The target is a DUF4258 domain-containing protein from the TACK group: MGIKEIDFTAHAKEKLKRLMGLGVTKEKVLEIIRNPEKIVYGRYGRRIAQGLLTGELVLRIVYEENEKILVITVYPCRRERYK

The starting nanobody, numbered sequentially along its chain: QVQLVESGGGLVQAGGSLRLSCAASGRTISDFAMGWFRQAQGKEREFVATIIDSNGRTYYTNSVKGRFTISRDDATNTVYLQMNSLKPEDTAIYYCAAAGEIPRRKIREPSAYNYWGQGTQVTVSS

Folding the sequences together gives this model.
């Protein structure tokens, strides 16, 4: 796999601080981006990578993929009941 | 809506090479996971390769690893399948496919792909 530089917006950094107690760290974000359980494609290079966070929670990572990866925001949500 | 048109198929001797192209229109290929499937006569459509991002994250069926390479060119809105060291068992109709959402465990499943081309025939002779 290629190694692109990964950066975070100010908003994403603030979300990481708020969500630290749920195990949402830069390391977890990188882990999920590198091997997501699911990718949802948006337009203009936007992506959502989804991976397991803990228990019934997944972490969704909204990022832009161009020359580098820019993480826009992260949020936990309940795992989908249907595939 | 995205429309996909394959080209580059043909007759080739075993050991030879072909490059398949999948030209997309209506939407950019960067909006999708892009893949190649193939169907030999009398068999079910089977997974060949998928490229899921511009960083070159790719997946291949075992029988083509080291011989086939999927790639994409966003400037021409085209996906390629470079096929080297071709074998008679590679003979099939090759289809380009696109998915707007792709669970990792379903990358190899035709049902995960929403848009399909008409196919291009590849025939590898002994």

Every structure and binding outcome here is computed rather than measured.

## Round 1

Problem: True or false: the R104P variant is predicted to bind less tightly than the starting baseline.

Solution: True. Arg104, in the binder's CDR3, hydrogen-bonds to target Asn35 and pairs backbones with target Glu37. Proline has neither a polar side chain nor a backbone NH, which may explain the loss, but the variant has no reliable pose to inspect.

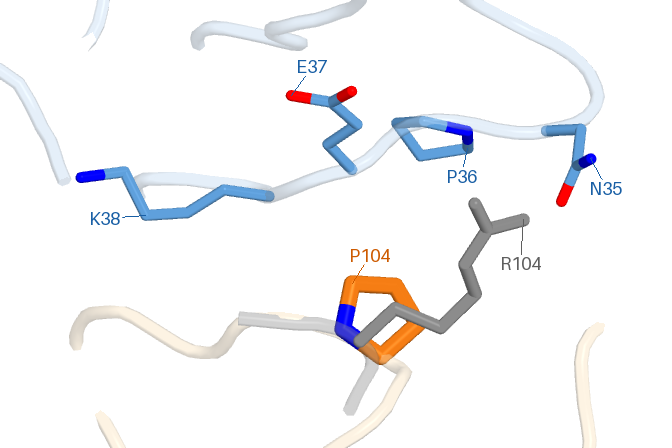
R104P near target Asn35 to Lys38, with the old side chain gray, the new one orange and target residues blue. In every panel, a dashed line is a polar contact in that particular model; some don't hold up in repeat predictions, and the text doesn't count them.

## Round 2

Problem: Does I102F improve predicted affinity?

Solution: No, it drops sharply. Binder Ile102, in CDR3, forms a backbone hydrogen bond with Ile39 on a target strand. A rigid ring may crowd this pairing, although the variant cannot be placed with confidence.

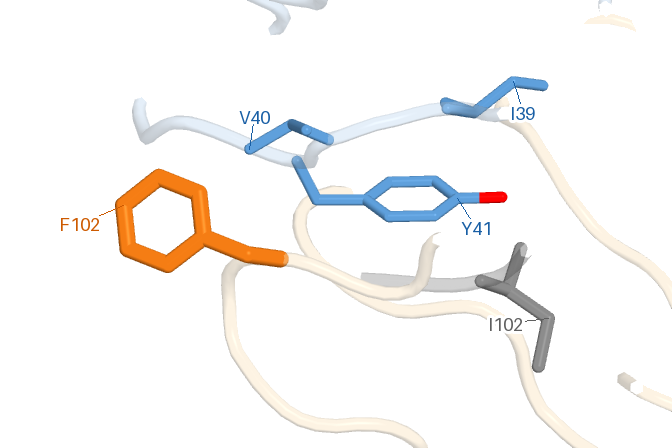
I102F laid onto the earlier pose, beside target Ile39, Val40 and Tyr41.

## Round 3

Problem: Is predicted binding preserved with N55F?

Solution: Preserved and improved, so this becomes the baseline. In the binder's CDR2, Asn55 rests against target Lys4, whereas Phe55 meets target Met1, Glu65 and Ile69, probably burying more nonpolar surface. Binder Ile102 also gains contact with target Tyr41, while binder Ser54 loses its hydrogen bond to target Lys4.

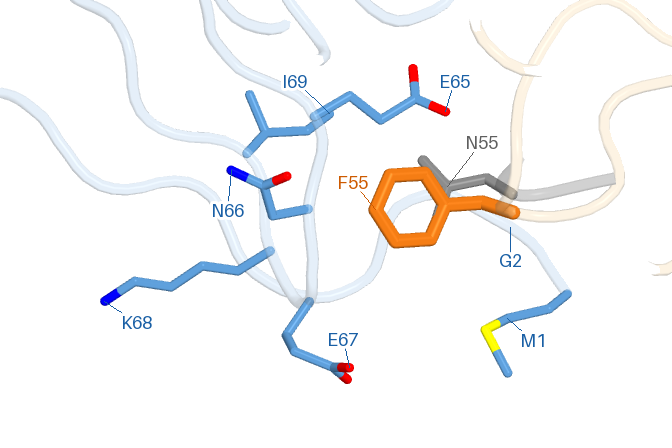
N55F near target Met1, Glu65 and Ile69.

## Round 4

Problem: With binder Phe55 in place, is R104P expected to bind better or worse than the baseline?

Solution: Far worse. Binder Arg104 here hydrogen-bonds to target Asn35, Pro36 and Glu37. Losing these bonds is a plausible cause, though again no dependable pose emerges.

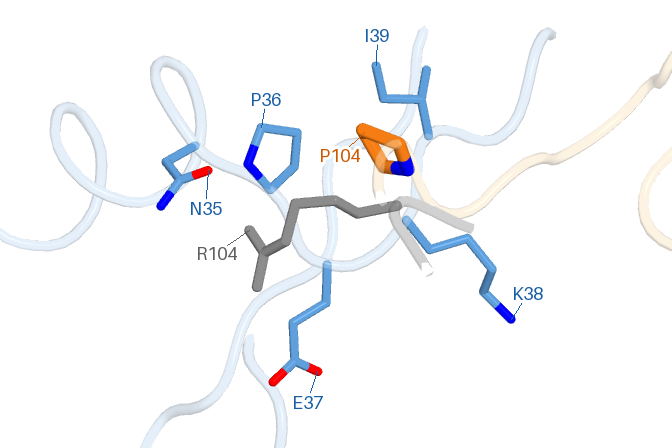
R104P beside target Asn35 to Ile39.

## Round 5

Problem: Suppose I52V is introduced. What happens to binding?

Solution: It is predicted to weaken. Binder Val52 keeps this CDR2 position's backbone hydrogen bond to target Tyr41 and adds contact with target Ile39, but binder Phe55 loses target Glu65. The shorter side chain may shift how the loop sits.

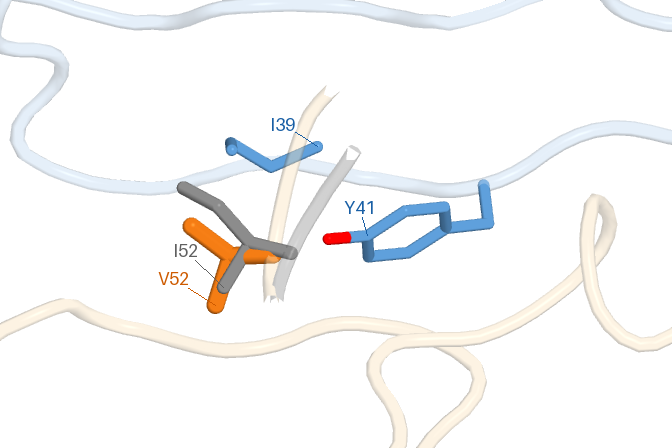
I52V beside target Ile39 and Tyr41.

## Round 6

Problem: True or false: G56A/R104N is predicted to bind less tightly than the baseline.

Solution: True, by a wide margin. Binder Asn104 holds target Glu37 but lacks arginine's hydrogen bonds to target Asn35 and Pro36, perhaps for want of reach. In the binder's CDR2, Gly56 grazes target Met1, while Ala56 finds no steady partner. Either change could be responsible.

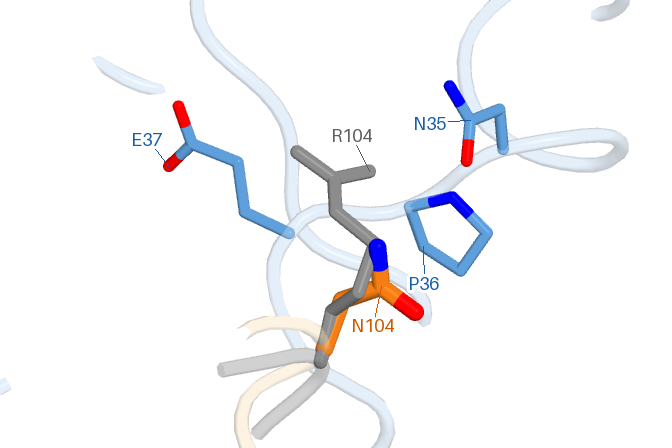
R104N beside target Asn35, Pro36 and Glu37.

## Round 7

Problem: Does I52H improve predicted affinity?

Solution: No, it falls steeply. Binder His52 adds a hydrogen bond to target Tyr41, but binder Phe55, Ile102 and Pro103 lose target Glu65, Tyr41 and Lys38, respectively. Together with the valine result, this suggests that isoleucine's shape supports the surrounding packing.

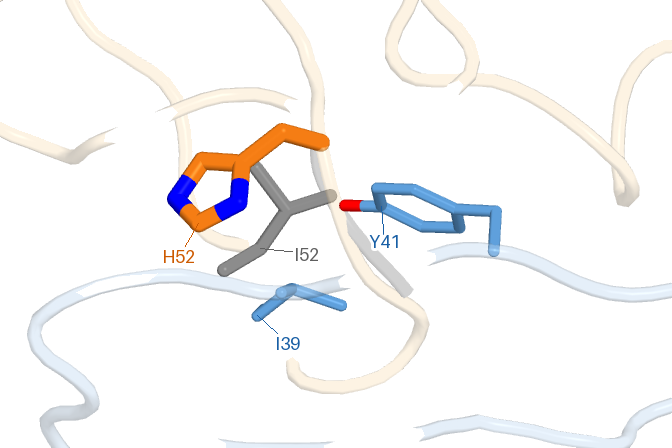
I52H beside target Ile39 and Tyr41.

## Round 8

Problem: Is predicted binding preserved with F55W/R104Y?

Solution: No, it is reduced. Binder Trp55 keeps phenylalanine's partners and adds target Lys4. Binder Tyr104 lies against target Pro36 and Ile39 and retains the backbone pairing, but loses arginine's other hydrogen bonds. The new packing apparently fails to compensate, though neither change is isolated.

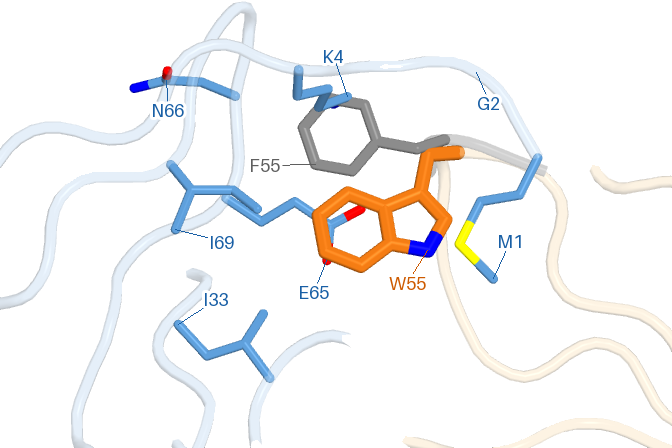
F55W near target Met1, Lys4, Glu65 and Ile69.

## Round 9

Problem: Is A33F/G56I expected to bind better or worse than the baseline?

Solution: Far worse, with no trustworthy pose. In the baseline, Ala33 of CDR1 sits against target Tyr41, and binder Gly56 brushes target Met1. Both replacements are much bulkier, so crowding at either site is plausible.

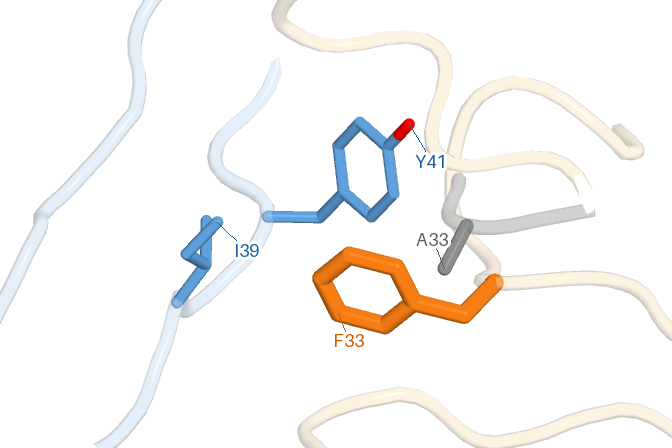
A33F beside target Ile39 and Tyr41.

## Round 10

Problem: Suppose E101I/P103I is introduced. What happens to binding?

Solution: It is predicted to improve, and both CDR3 changes join the baseline. Binder Glu101 forms a salt bridge with target Lys38 and touches target Val40; Ile101 gives up the bridge and nestles against both. Binder Ile103 contacts target Lys38, as proline does. Branched nonpolar residues may suit valine and lysine's hydrocarbon stem while favoring an extended backbone, but the credit belongs to the pair.

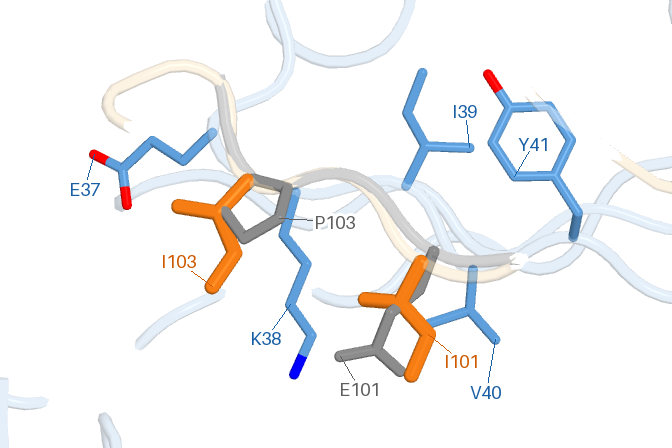
E101I/P103I along target Glu37 to Tyr41.

## Round 11

Problem: True or false: F55Y/R104N is predicted to bind less tightly than the baseline.

Solution: True, much less tightly. Binder Tyr55 gains a hydrogen bond to the backbone of target Lys4 but leaves target Gly2 and Glu65. Binder Asn104 again forfeits the bonds to target Asn35 and Pro36. Both asparagine variants fare badly, which casts suspicion on R104N without isolating it.

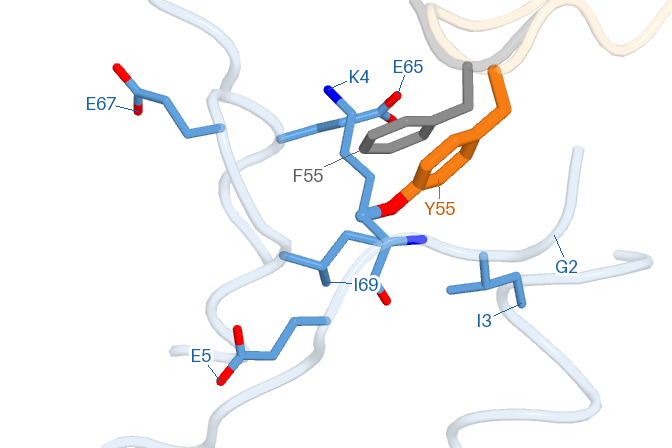
F55Y near target Ile3, Lys4, Glu65 and Ile69.

## Round 12

Problem: With binder Ile101 and Ile103 present, does R104P improve predicted affinity?

Solution: Yes, and it joins the baseline. Binder Pro104 trades all of arginine's hydrogen bonds for packing against target Pro36, while binder Ile102 gains packing with target Ile39 and binder Phe55 with target Lys68. Only E101I/P103I separates this from round 4, so context matters. Perhaps proline fits once it no longer follows another proline.

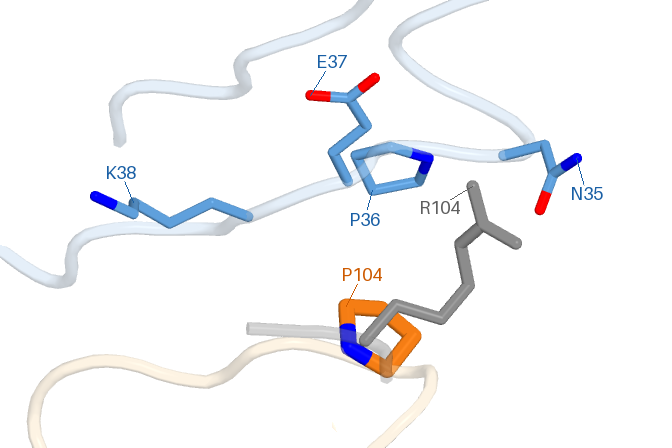
R104P beside target Asn35 to Lys38.

## Round 13

Problem: Is predicted binding preserved with S30W/A33W?

Solution: No, it is reduced, and the pose changes. In the baseline's CDR1, Ser30 makes a backbone hydrogen bond to target Arg47, and Ala33 touches target Tyr41. Binder Trp30 instead meets target Phe8, Lys13, Leu16 and Lys26, while binder Trp33 skims target Glu27 and Leu30. The original site may lack room for one or both rings.

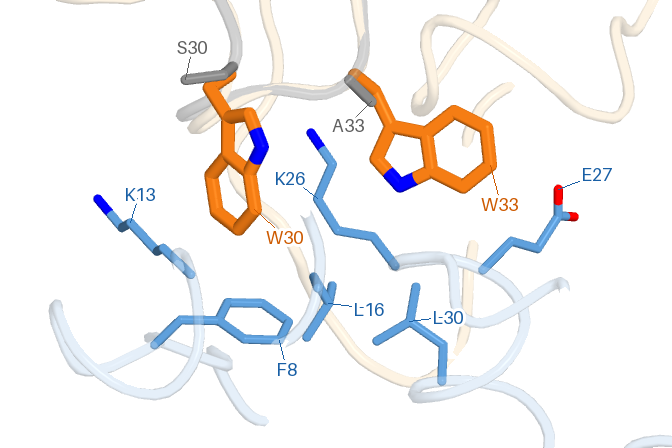
S30W/A33W near target Phe8, Lys26 and Leu30, with the old binder laid onto the new pose.

## Round 14

Problem: Is I101L/P104V expected to bind better or worse than the baseline?

Solution: Neither; it is about the same, and the baseline stands. Binder Leu101 keeps target Lys38 and Val40, and binder Val104 restores backbone pairing with target Glu37. However, binder Ile102 loses target Tyr41, and binder Arg27 loses packing with target Arg43. Gains and losses may cancel.

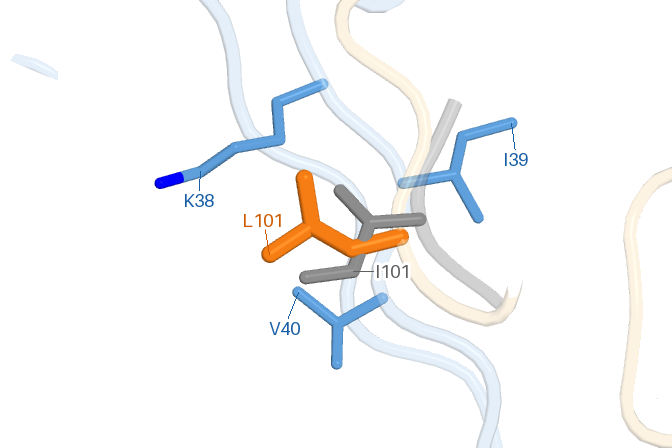
I101L beside target Lys38, Ile39 and Val40.

## Round 15

Problem: Suppose I102W is introduced. What happens to binding?

Solution: It is predicted to weaken. Binder Trp102 keeps target Ile39 and Tyr41 and reaches target Pro36, but binder Ile101 loses target Val40. As with phenylalanine, a large ring may fit poorly along this strand.

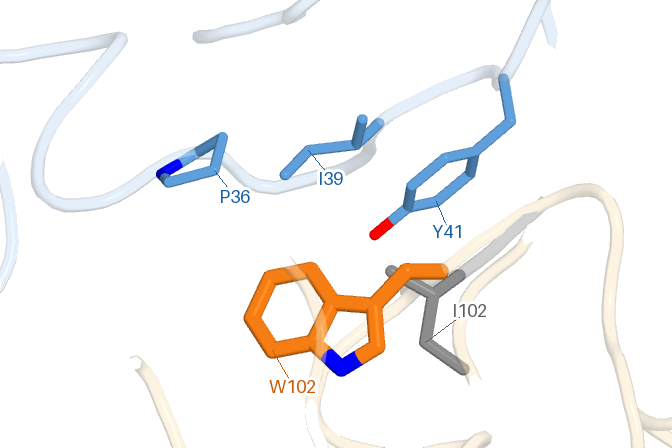
I102W beside target Pro36, Ile39 and Tyr41.

## Round 16

Problem: True or false: D31N is predicted to bind less tightly than the baseline.

Solution: True. Binder Asp31, in CDR1, lies against target Arg43, whereas Asn31 only grazes target Tyr41, Gly42 and Arg43. The two side chains are similar in size, so lost attraction to the positive arginine is a likely cause.

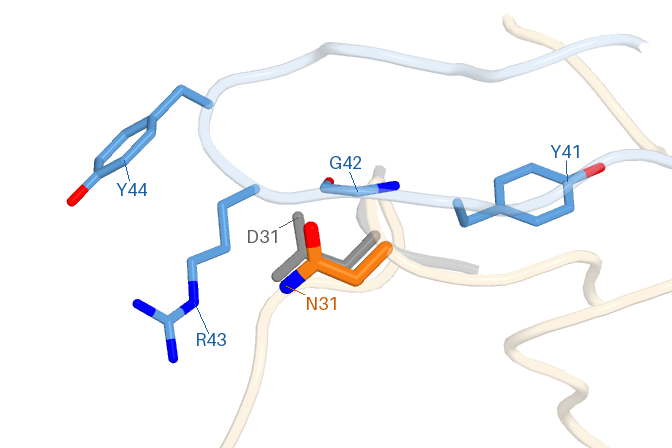
D31N near target Tyr41 to Tyr44.

## Round 17

Problem: Does G100W improve predicted affinity?

Solution: No, it holds roughly steady, and the baseline stays. Like glycine, Trp100 in the binder's CDR3 pairs backbones with target Tyr41. Its ring adds no contact and may point away from the target.

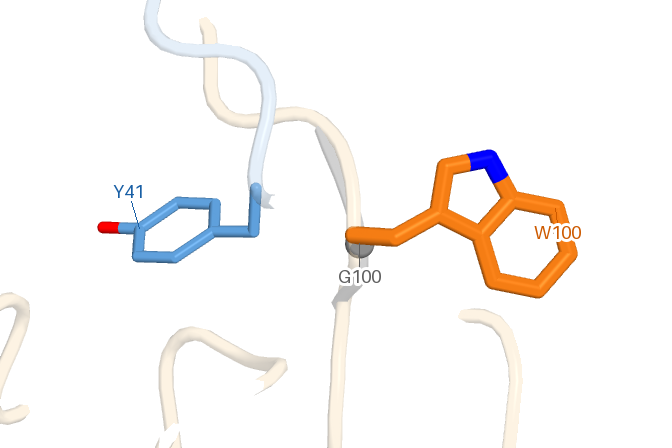
G100W beside target Tyr41.

## Round 18

Problem: Is predicted binding preserved with R27Y/I102G?

Solution: No, it is greatly reduced, and the pose is uncertain. Replacing Arg27 in the binder's CDR1 removes a like charge near target Arg43. Binder Gly102 has no side chain to lay against target Ile39 and Tyr41 and may loosen the loop, but either change could contribute.

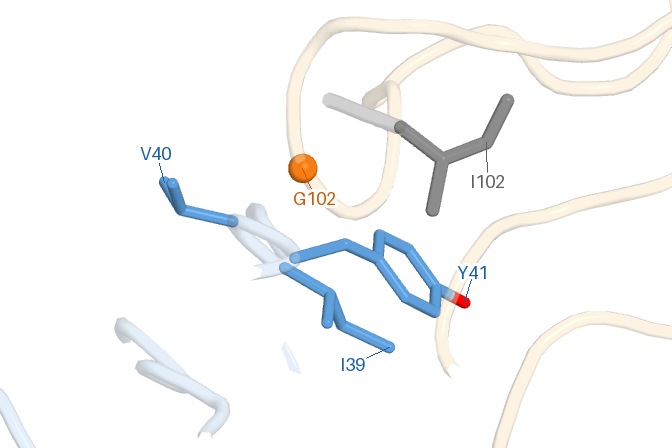
I102G laid onto the earlier pose, beside target Ile39, Val40 and Tyr41.

## Round 19

Problem: Is P104I expected to bind better or worse than the baseline?

Solution: Better, and the change is kept. Binder Ile104 retains contact with target Pro36 and regains both packing and backbone pairing with target Glu37. It probably benefits from combining a nonpolar side chain with the backbone NH that proline lacks. Valine makes the same contacts alongside I101L without a gain, so contacts alone do not explain the result.

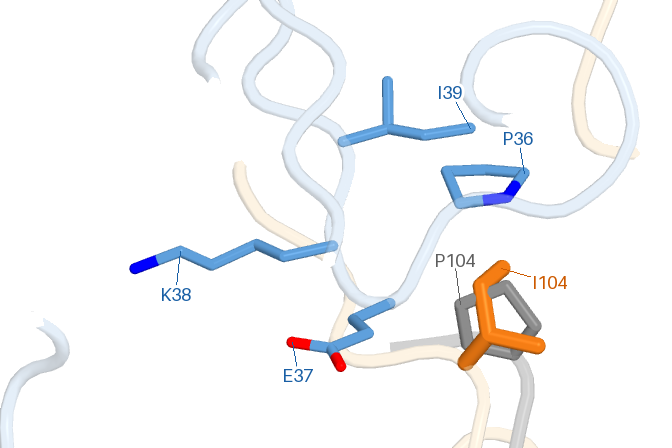
P104I beside target Pro36 to Ile39.

## What the predictions favor

The best design carries N55F/E101I/P103I/R104I, has a confidently modelled interface and is predicted to bind far better than the start: QVQLVESGGGLVQAGGSLRLSCAASGRTISDFAMGWFRQAQGKEREFVATIIDSFGRTYYTNSVKGRFTISRDDATNTVYLQMNSLKPEDTAIYYCAAAGIIIIRKIREPSAYNYWGQGTQVTVSS

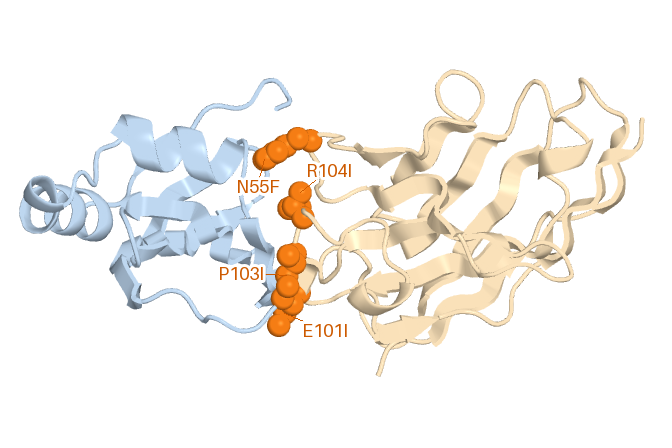
The whole final complex, with the target pale blue, the binder pale orange and side chains that differ from the start as orange spheres.

The predictions favor a CDR3 that runs along the target's strand, with binder positions 100, 102 and 104 pairing backbones with target Tyr41, Ile39 and Glu37. Isoleucine suits binder positions 101 to 104, although the gain at 101 and 103 is seen only jointly. Binder position 100 accepts glycine or tryptophan. Elsewhere, the favored binder has Phe55 against target Glu65 and Ile69, Ile52 and a small Ala33 beside target Tyr41, and a negative Asp31 beside target Arg43.

In the binder, the predictions disfavor aromatic rings at 102, valine or histidine at 52, and consecutive prolines at 103 and 104. Paired changes also suggest avoiding bulk at 33, glycine at 102 and asparagine at 104.